Mutating a minibinder against a Spirosoma polymerase subunit

The target was DNA polymerase subunit beta from Spirosoma.

Target sequence: MKTPTKPAINPAIEPIVREFKAALQDLYGDRLREVVLYGSYARGDYHDESDIDLMVVLNDERINTITEVFRLSDLTMNVILQYGKAISPLPVEARKYATSLMPVYQNARKEGFIL

Starting binder sequence: QSQIEEFKKLFIKEMKDLVKEIEEVERDEDMDEEERRRKIRLLKLKMKVRRKEFIKILEFFEEEEEEEEEEEEEEEEEEEEQ

Co-folded model of the target and the binder:
Amino acid sequence: MKTPTKPAINPAIEPIVREFKAALQDLYGDRLREVVLYGSYARGDYHDESDIDLMVVLNDERINTITEVFRLSDLTMNVILQYGKAISPLPVEARKYATSLMPVYQNARKEGFIL
Amino acid sequence: QSQIEEFKKLFIKEMKDLVKEIEEVERDEDMDEEERRRKIRLLKLKMKVRRKEFIKILEFFEEEEEEEEEEEEEEEEEEEEQ
Repeated sequence: MKTPTKPAINPAIEPIVREFKAALQDLYGDRLREVVLYGSYARGDYHDESDIDLMVVLNDERINTITEVFRLSDLTMNVILQYGKAISPLPVEARKYATSLMPVYQNARKEGFIL
Repeated sequence: QSQIEEFKKLFIKEMKDLVKEIEEVERDEDMDEEERRRKIRLLKLKMKVRRKEFIKILEFFEEEEEEEEEEEEEEEEEEEEQ
């Protein structure tokens, strides 16, 4: 059983993820449904070289994941250059995020922090 | 499947372009040595990040393809139904 409780984002990365979310909002506008922090930083078992895992949930009925990955690449690089942290955004359709049984989606729904 | 092949092709092209860019920076005699080292470090870091992203996205595509192939038989069981 994981303790402590899961209410707080690590202060060391909080400004990073808030800045990244703001950049996502500028990039996507109304397409952006939500941004979810998941993975080791959400669970609390990160280490110094852990990636900051973000799920970028888009309202589009369908997306081309390759297109969105390339669209995000400059933002990802800016975080590395400014903060020395690897950030790993995964663009996904809101419908799949809500309903898919794939472990990556289930884990994000169970342990994630909506930013 | 063709989406995966397109992704691989674009990734290979990006890696080749980054290697070429590193070689151009290495040969730039007008550039300050500290600036040259900084640019090469950033380009190598970009390659490292893109390689990790490529692997992660390939795994994501493989899992989606596996899930689609299993839809007609039985749905995969998950621990929670909410």

Every structure and every effect on binding described here was computed by a predictive model, not measured.

The first round paired p.Leu45Phe with p.Glu64Ala in the binder's second helix. It would seem that they left predicted affinity higher, and the variant became the incumbent. Leu45 had rested on target Ile80, while the larger Phe45 also reached Gly84. Ala64 still touched target Met102 but gave up the salt bridge to Lys96, which binder Glu67 and Glu71 took over. Either mutation could have supplied the gain.

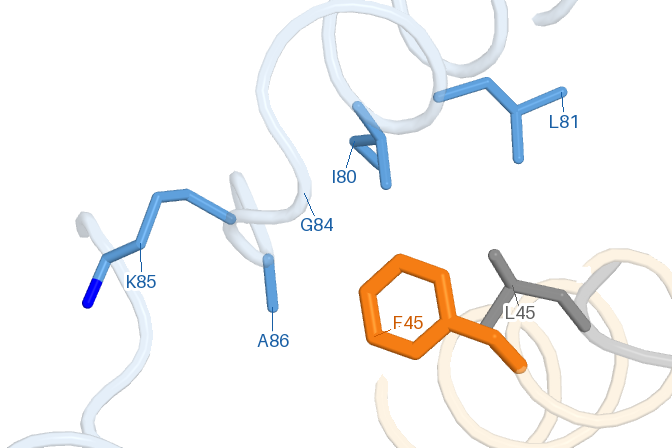
The p.Leu45Phe site near target Ile80, Leu81 and Gly84, with the old side chain gray, the new one orange and target residues blue. The close-ups each come from a single predicted structure, whose polar contacts are dashed; the description keeps to bonds found in a majority of the models.

In the p.Phe45Ala and p.Lys46Asn variant, the modelled interaction was greatly weakened, and both mutations were dropped. Phe45 had covered target Ile80 and Gly84, and Lys46 had lain against Met77. No reliable pose emerged, perhaps because the shorter side chains left this greasy patch uncovered.

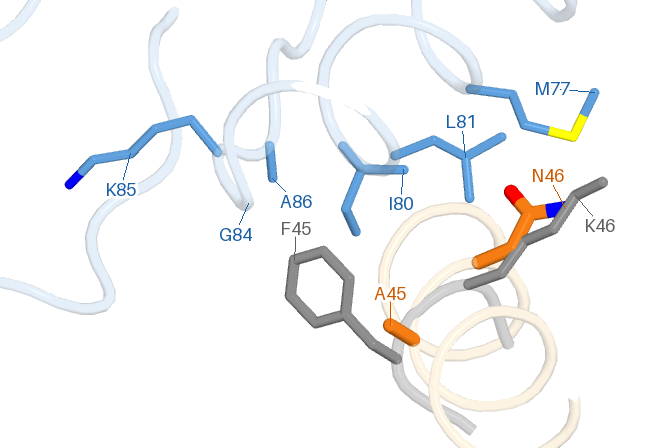
Mutations p.Phe45Ala and p.Lys46Asn beside target Met77, Ile80 and Leu81.

The third round tried p.Phe7Tyr in the first helix. On this prediction, it would make binding weaker, so it was set aside. Tyr7 kept the contact with target Ile66 and added Phe70, while binder Arg50 paired with target Asp74. Farther off, binder Phe60 left target Val104, and binder Glu67 and Glu71 lost target Lys96. In this background, the distant losses may have outweighed the gains.

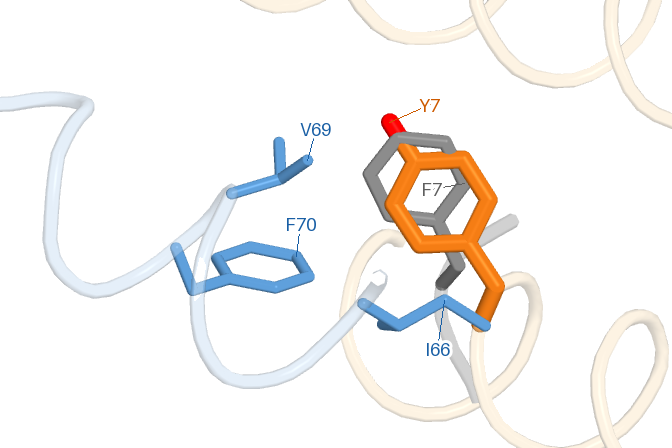
Mutation p.Phe7Tyr beside target Ile66, Val69 and Phe70.

For p.Phe7Asn at the same position, the takeaway was that predicted binding deteriorated, and Phe7 stayed. The model could not place the variant with confidence. A small polar amide was probably a poor substitute for an aromatic ring against target Ile66.

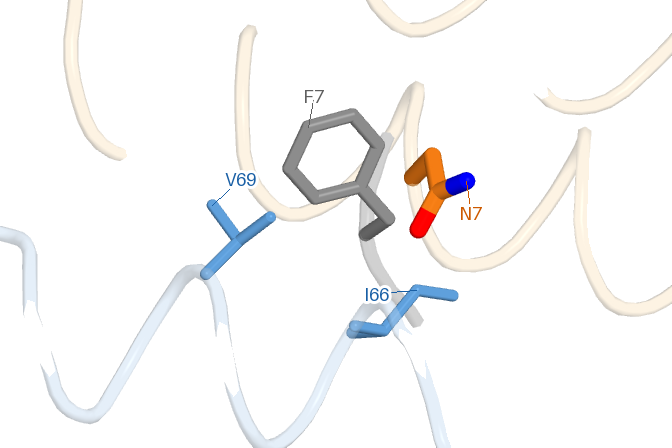
Mutation p.Phe7Asn, laid onto the earlier pose, near target Ile66 and Val69.

After p.Ile4Tyr and p.Lys56Tyr, one in each helix, computed affinity stood far below that of the incumbent, and no dependable pose was found. Ile4 had made no lasting target contact, but Lys56 had formed salt bridges with target Asp51 and Asp53 and a hydrogen bond to Ser88. Removing a positive charge from that acidic site was the likelier cause, though it was not tested alone.

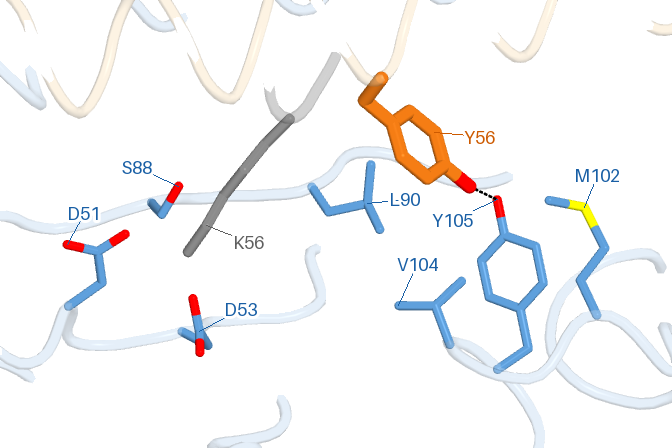
Mutation p.Lys56Tyr near target Asp51, Asp53 and Ser88.

According to the prediction, p.Lys52Glu with p.Glu63Phe made the binder much worse at holding the target. In the second helix, Lys52 had paired with target Asp51, and Glu63 had leaned on Met102. The variant's placement was uncertain. Putting one carboxylate beside another plausibly caused repulsion, although the bulky Phe63 may have contributed.

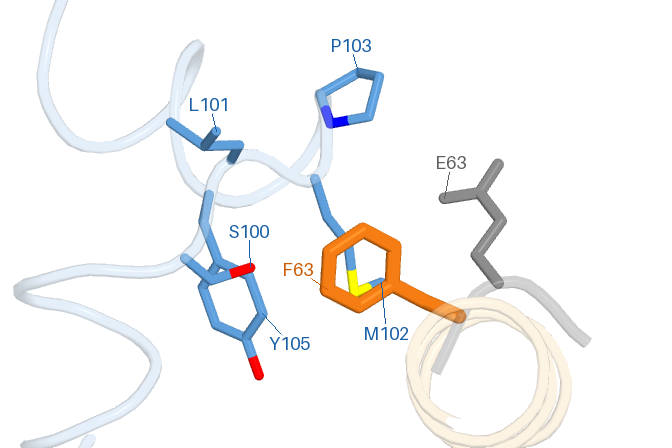
Mutation p.Glu63Phe, laid onto the earlier pose, near target Leu101, Met102 and Pro103.

The next round introduced p.Glu67Pro, which would seem to have left predicted affinity much lower. Glu67 had formed a salt bridge with target Lys96, hydrogen-bonded to Ser100 and pressed against Met102. Proline offers no charge and lacks the backbone amide hydrogen that a helix uses, so lost polar contacts or a distorted second helix could explain why no credible pose remained.

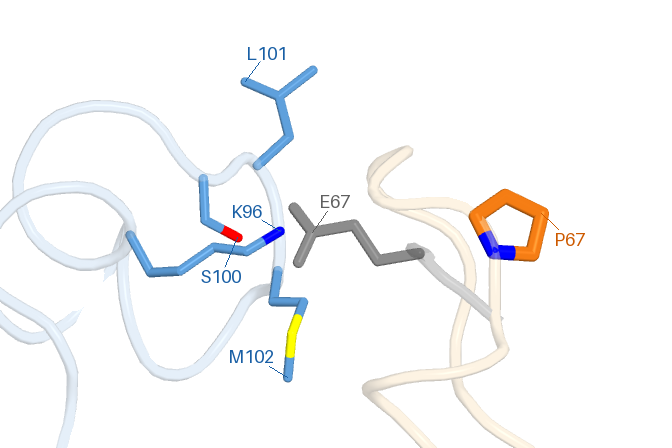
Mutation p.Glu67Pro, laid onto the earlier pose, near target Lys96, Ser100 and Met102.

In the variant carrying p.Arg50Gly and p.Lys56Arg, the computed interaction was severely weakened, and the binding mode was unresolved. Arg50 had lain along target Met77 and hydrogen-bonded to the backbone of Ser73. Glycine removed that side chain and tends to loosen helices. Arg56 kept its charge, but its broader tip might not have fitted among target Asp51, Asp53 and Ser88.

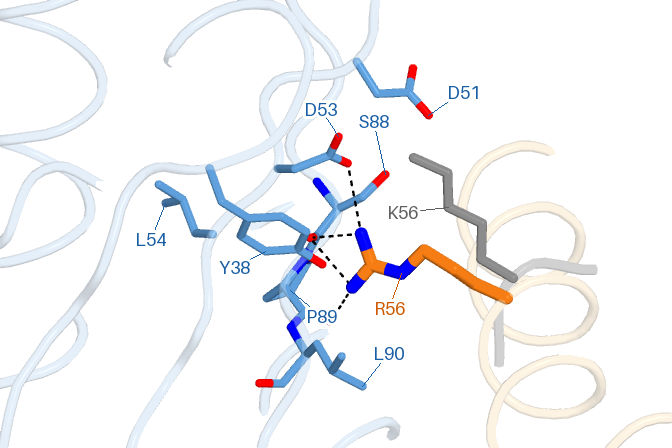
Mutation p.Lys56Arg near target Asp51, Asp53 and Ser88.

On the prediction for p.Phe61Leu, binding would be stronger, and this variant became the incumbent. Leu61, in the second helix, met target Thr65 and Ile66 just as the ring had. The unchanged partners did not explain the gain, though a smaller hydrophobic group may have settled more easily against these branched residues.

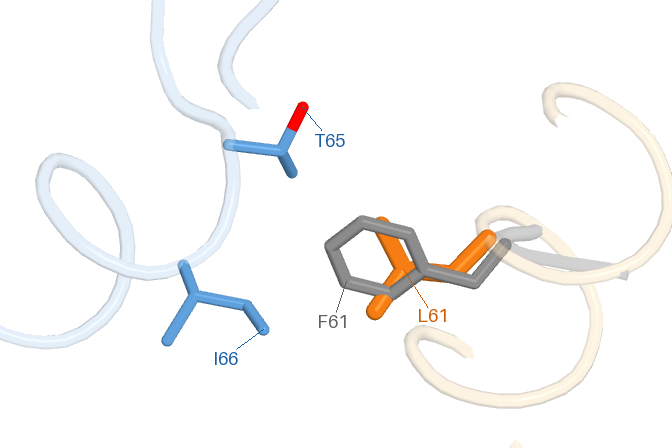
Mutation p.Phe61Leu beside target Thr65 and Ile66.

One helical turn away, the takeaway for p.Ile57Met was that predicted binding declined, so Ile57 was retained. Both side chains touched target Val69, and binder Lys56 gained packing against target Ser88. However, binder Phe60 lost target Thr65, and binder Glu67 lost its polar links to target Lys96 and Ser100. The longer, more flexible methionine may have shifted the helix.

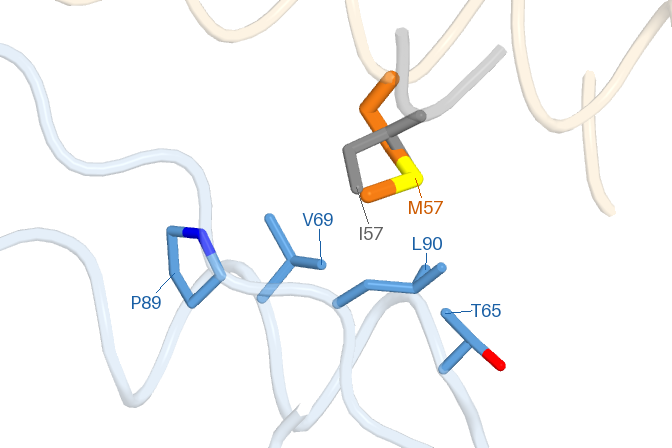
Mutation p.Ile57Met near target Thr65, Val69 and Leu90.

Expected affinity after p.Glu63Asn stood about level with that of the incumbent, which was kept. Old and new side chains alike only grazed target Met102, suggesting that the charge at this peripheral position mattered little.

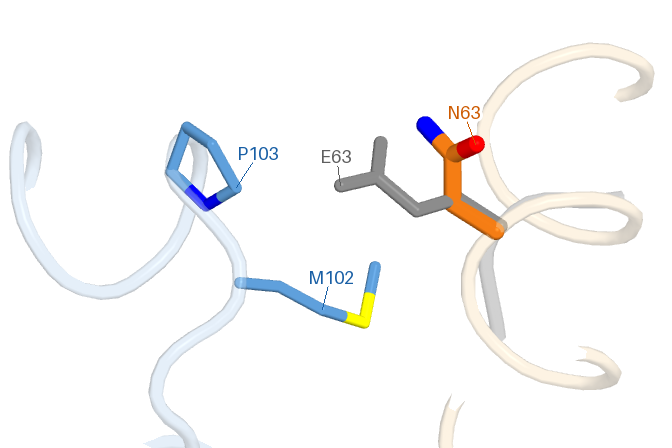
Mutation p.Glu63Asn near target Met102 and Pro103.

According to the model, p.Gln3Phe with p.Glu53Val made the binder worse at holding the target, and neither was adopted. Gln3, at the start of the first helix, had sat against target Ile66, whereas Phe3 merely brushed Asn64 and Ile66. Binder position 53 traded a faint contact with target Val69 for one with Ile87. The added hydrophobic surface apparently found little to bury itself against.

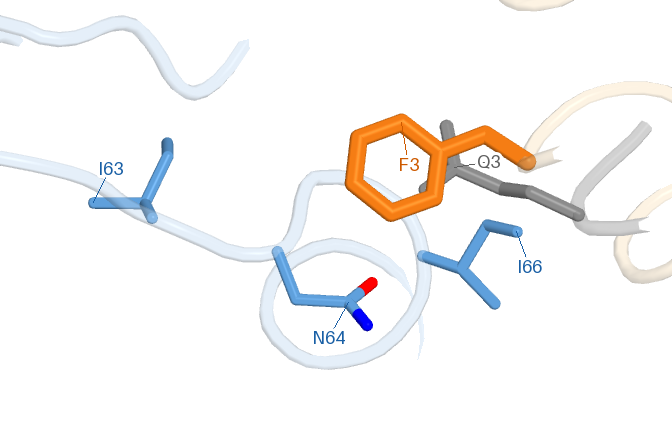
Mutation p.Gln3Phe near target Ile63, Asn64 and Ile66.

It would seem that p.Arg50Ala and p.Lys52Tyr together left predicted affinity far lower, with no trustworthy pose. Arg50 had rested on target Met77, and Lys52 had formed the salt bridge to Asp51. Both positions had figured in earlier steep declines, but always with a second mutation, so their shares remained unknown.

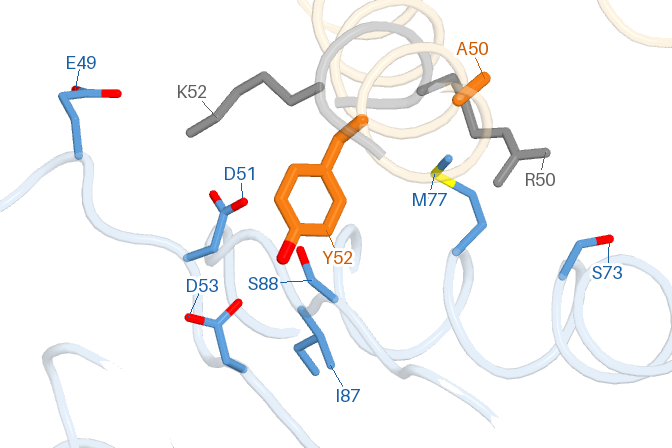
Mutations p.Arg50Ala and p.Lys52Tyr, laid onto the earlier pose, near target Asp51, Ser73 and Met77.

In the p.Gln3Met and p.Val49Leu variant, the modelled interaction was sharply weakened, and the incumbent stood. Gln3 had contacted target Ile66, and Val49, in the second helix, had contacted Ile80. Leucine might have crowded a site sized for valine, but without a settled pose or single variants this was conjecture.

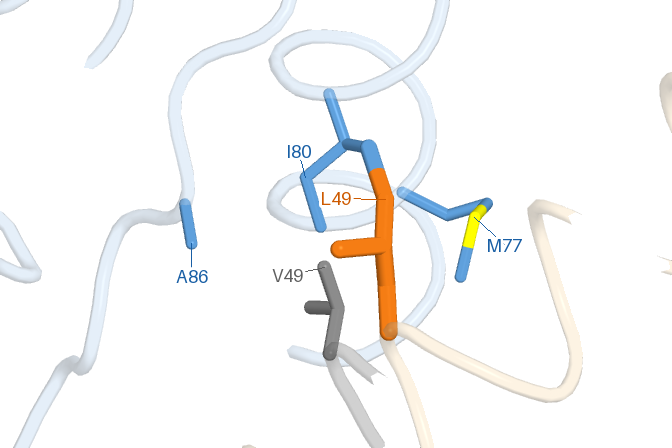
Mutation p.Val49Leu near target Met77, Ile80 and Ala86.

The following round combined p.Phe7Tyr with p.Ile55Pro. On this prediction, they would make binding stronger, and both were carried forward. Tyr7 held target Ile66 but not Phe70, and binder Glu6 came onto Ile66 as binder Leu61 left it. Binder Arg50 exchanged packing on target Met77 for a hydrogen bond to Ser73. Neither isoleucine nor proline at binder position 55 made steady target contact.

Since Tyr7 alone had lowered predicted binding earlier, its effect probably depended on context. Pro55 may have bent the second helix, or Leu61 may have altered the fit, but the contacts did not settle the matter.

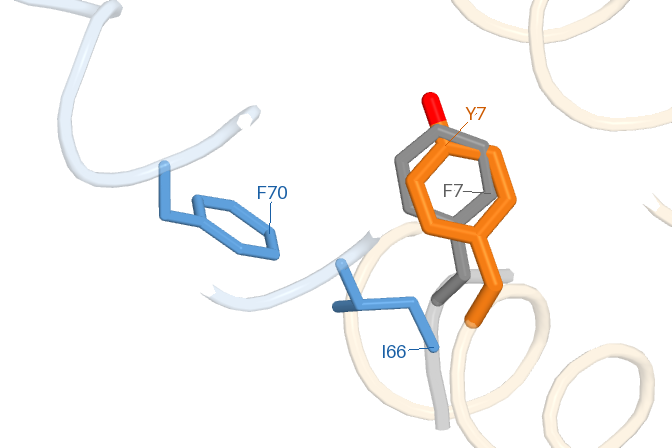
Mutation p.Phe7Tyr beside target Ile66 and Phe70.

The takeaway for p.Arg50Leu with p.Glu67Arg was that predicted binding deteriorated greatly, and both were discarded. Leu50 lost the hydrogen bond to target Ser73 and found no stable partner. Arg67 lay on target Leu101 and Met102 but lost the links to Ser100 and to Lys96, which a positive charge would be expected to repel. Binder Tyr7 reached target Phe70, evidently without making up for this.

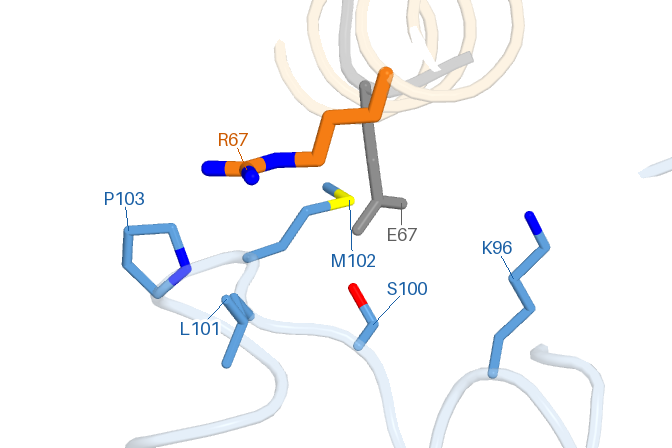
Mutation p.Glu67Arg near target Lys96, Ser100, Leu101 and Met102.

After p.Glu6Ser and p.Glu63Gly, computed affinity stood roughly level with that of the incumbent, which remained in place. The shortened residues only skimmed their target partners, Ile66 and Met102 respectively, and binder Ala64 also slipped off Met102. These contacts appeared to contribute little.

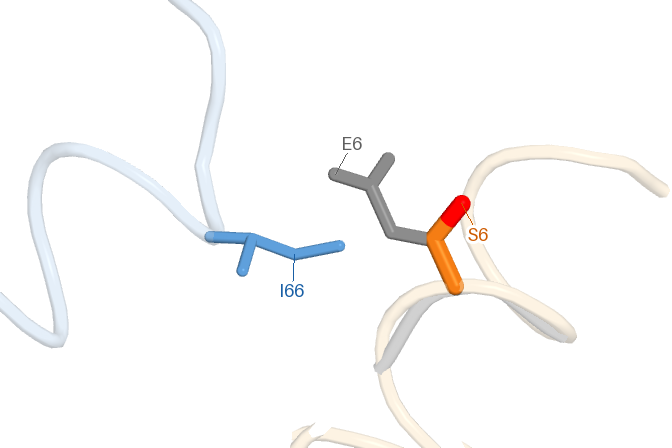
Mutation p.Glu6Ser beside target Ile66.

According to the prediction, p.Leu42Gln with p.Glu53Pro made the binder worse at holding the target, so neither was kept. Polar Gln42 lost the hydrophobic contact with target Leu81, and Pro53 lost a marginal one with Val69. Binder Tyr7 gained target Phe70, while binder Arg50 swapped its hydrogen bond to target Ser73 for packing there and a salt bridge to Asp74. Uncovering Leu81 or adding another proline to the second helix could each have been responsible.

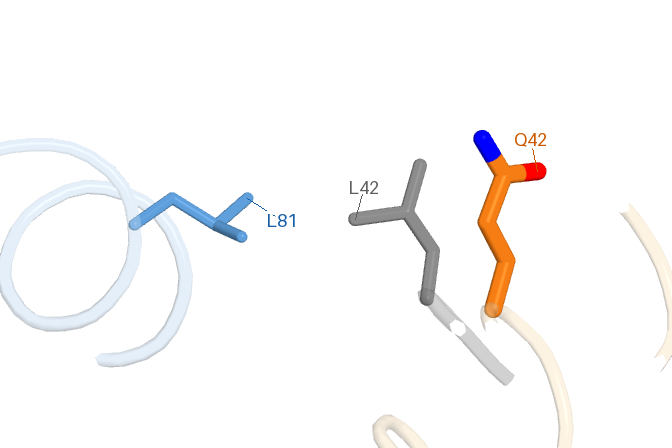
Mutation p.Leu42Gln beside target Leu81.

The best design overall carried p.Phe7Tyr, p.Leu45Phe, p.Ile55Pro, p.Phe61Leu and p.Glu64Ala. It was predicted to bind far better than the starting design, with a confidently modelled interface.

Final binder sequence: QSQIEEYKKLFIKEMKDLVKEIEEVERDEDMDEEERRRKIRLLKFKMKVRRKEFPKILEFLEEAEEEEEEEEEEEEEEEEEQ

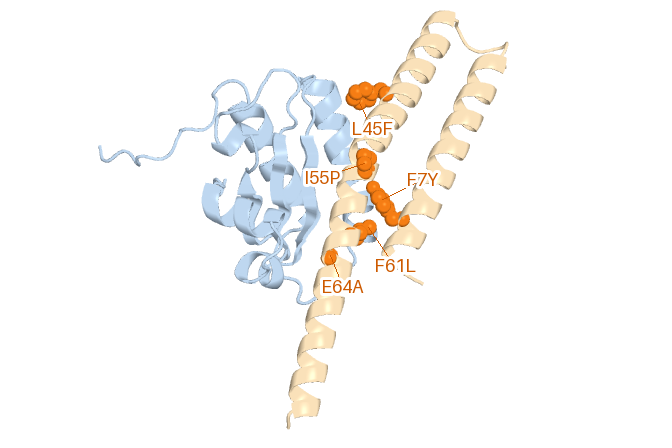
The final complex, with the target pale blue, the binder pale orange and side chains that differ from the start as orange spheres.

The predictions favored a binder that covered the target's hydrophobic helical surface with well-sized side chains. Binder Leu42, Phe45, Val49 and the stem of Lys46 covered target Met77, Ile80 and Leu81. Binder Tyr7, Leu10, Ile57 and Leu61 met target Ile66, Phe70, Val69 and Thr65, respectively. Position 7 suited an aromatic ring, with tyrosine favored only in context, while leucine outdid phenylalanine at 61 and isoleucine outdid methionine at 57. Binder Phe60, never varied, nestled among target Thr65, Leu90, Val92, Met102, Val104 and Tyr105.

The predictions also favored complementary polar groups: binder Lys52 and Lys56 at target Asp51 and Asp53, binder Arg50 at target Ser73, and binder Glu67 and Glu71 at target Lys96. Much of that evidence came from paired mutations. Binder positions 6 and 63 tolerated smaller residues. The changes to avoid, by these predictions, were reversing or removing the paired charges, putting small or polar residues on the hydrophobic patches, and placing proline at a contact position such as 67.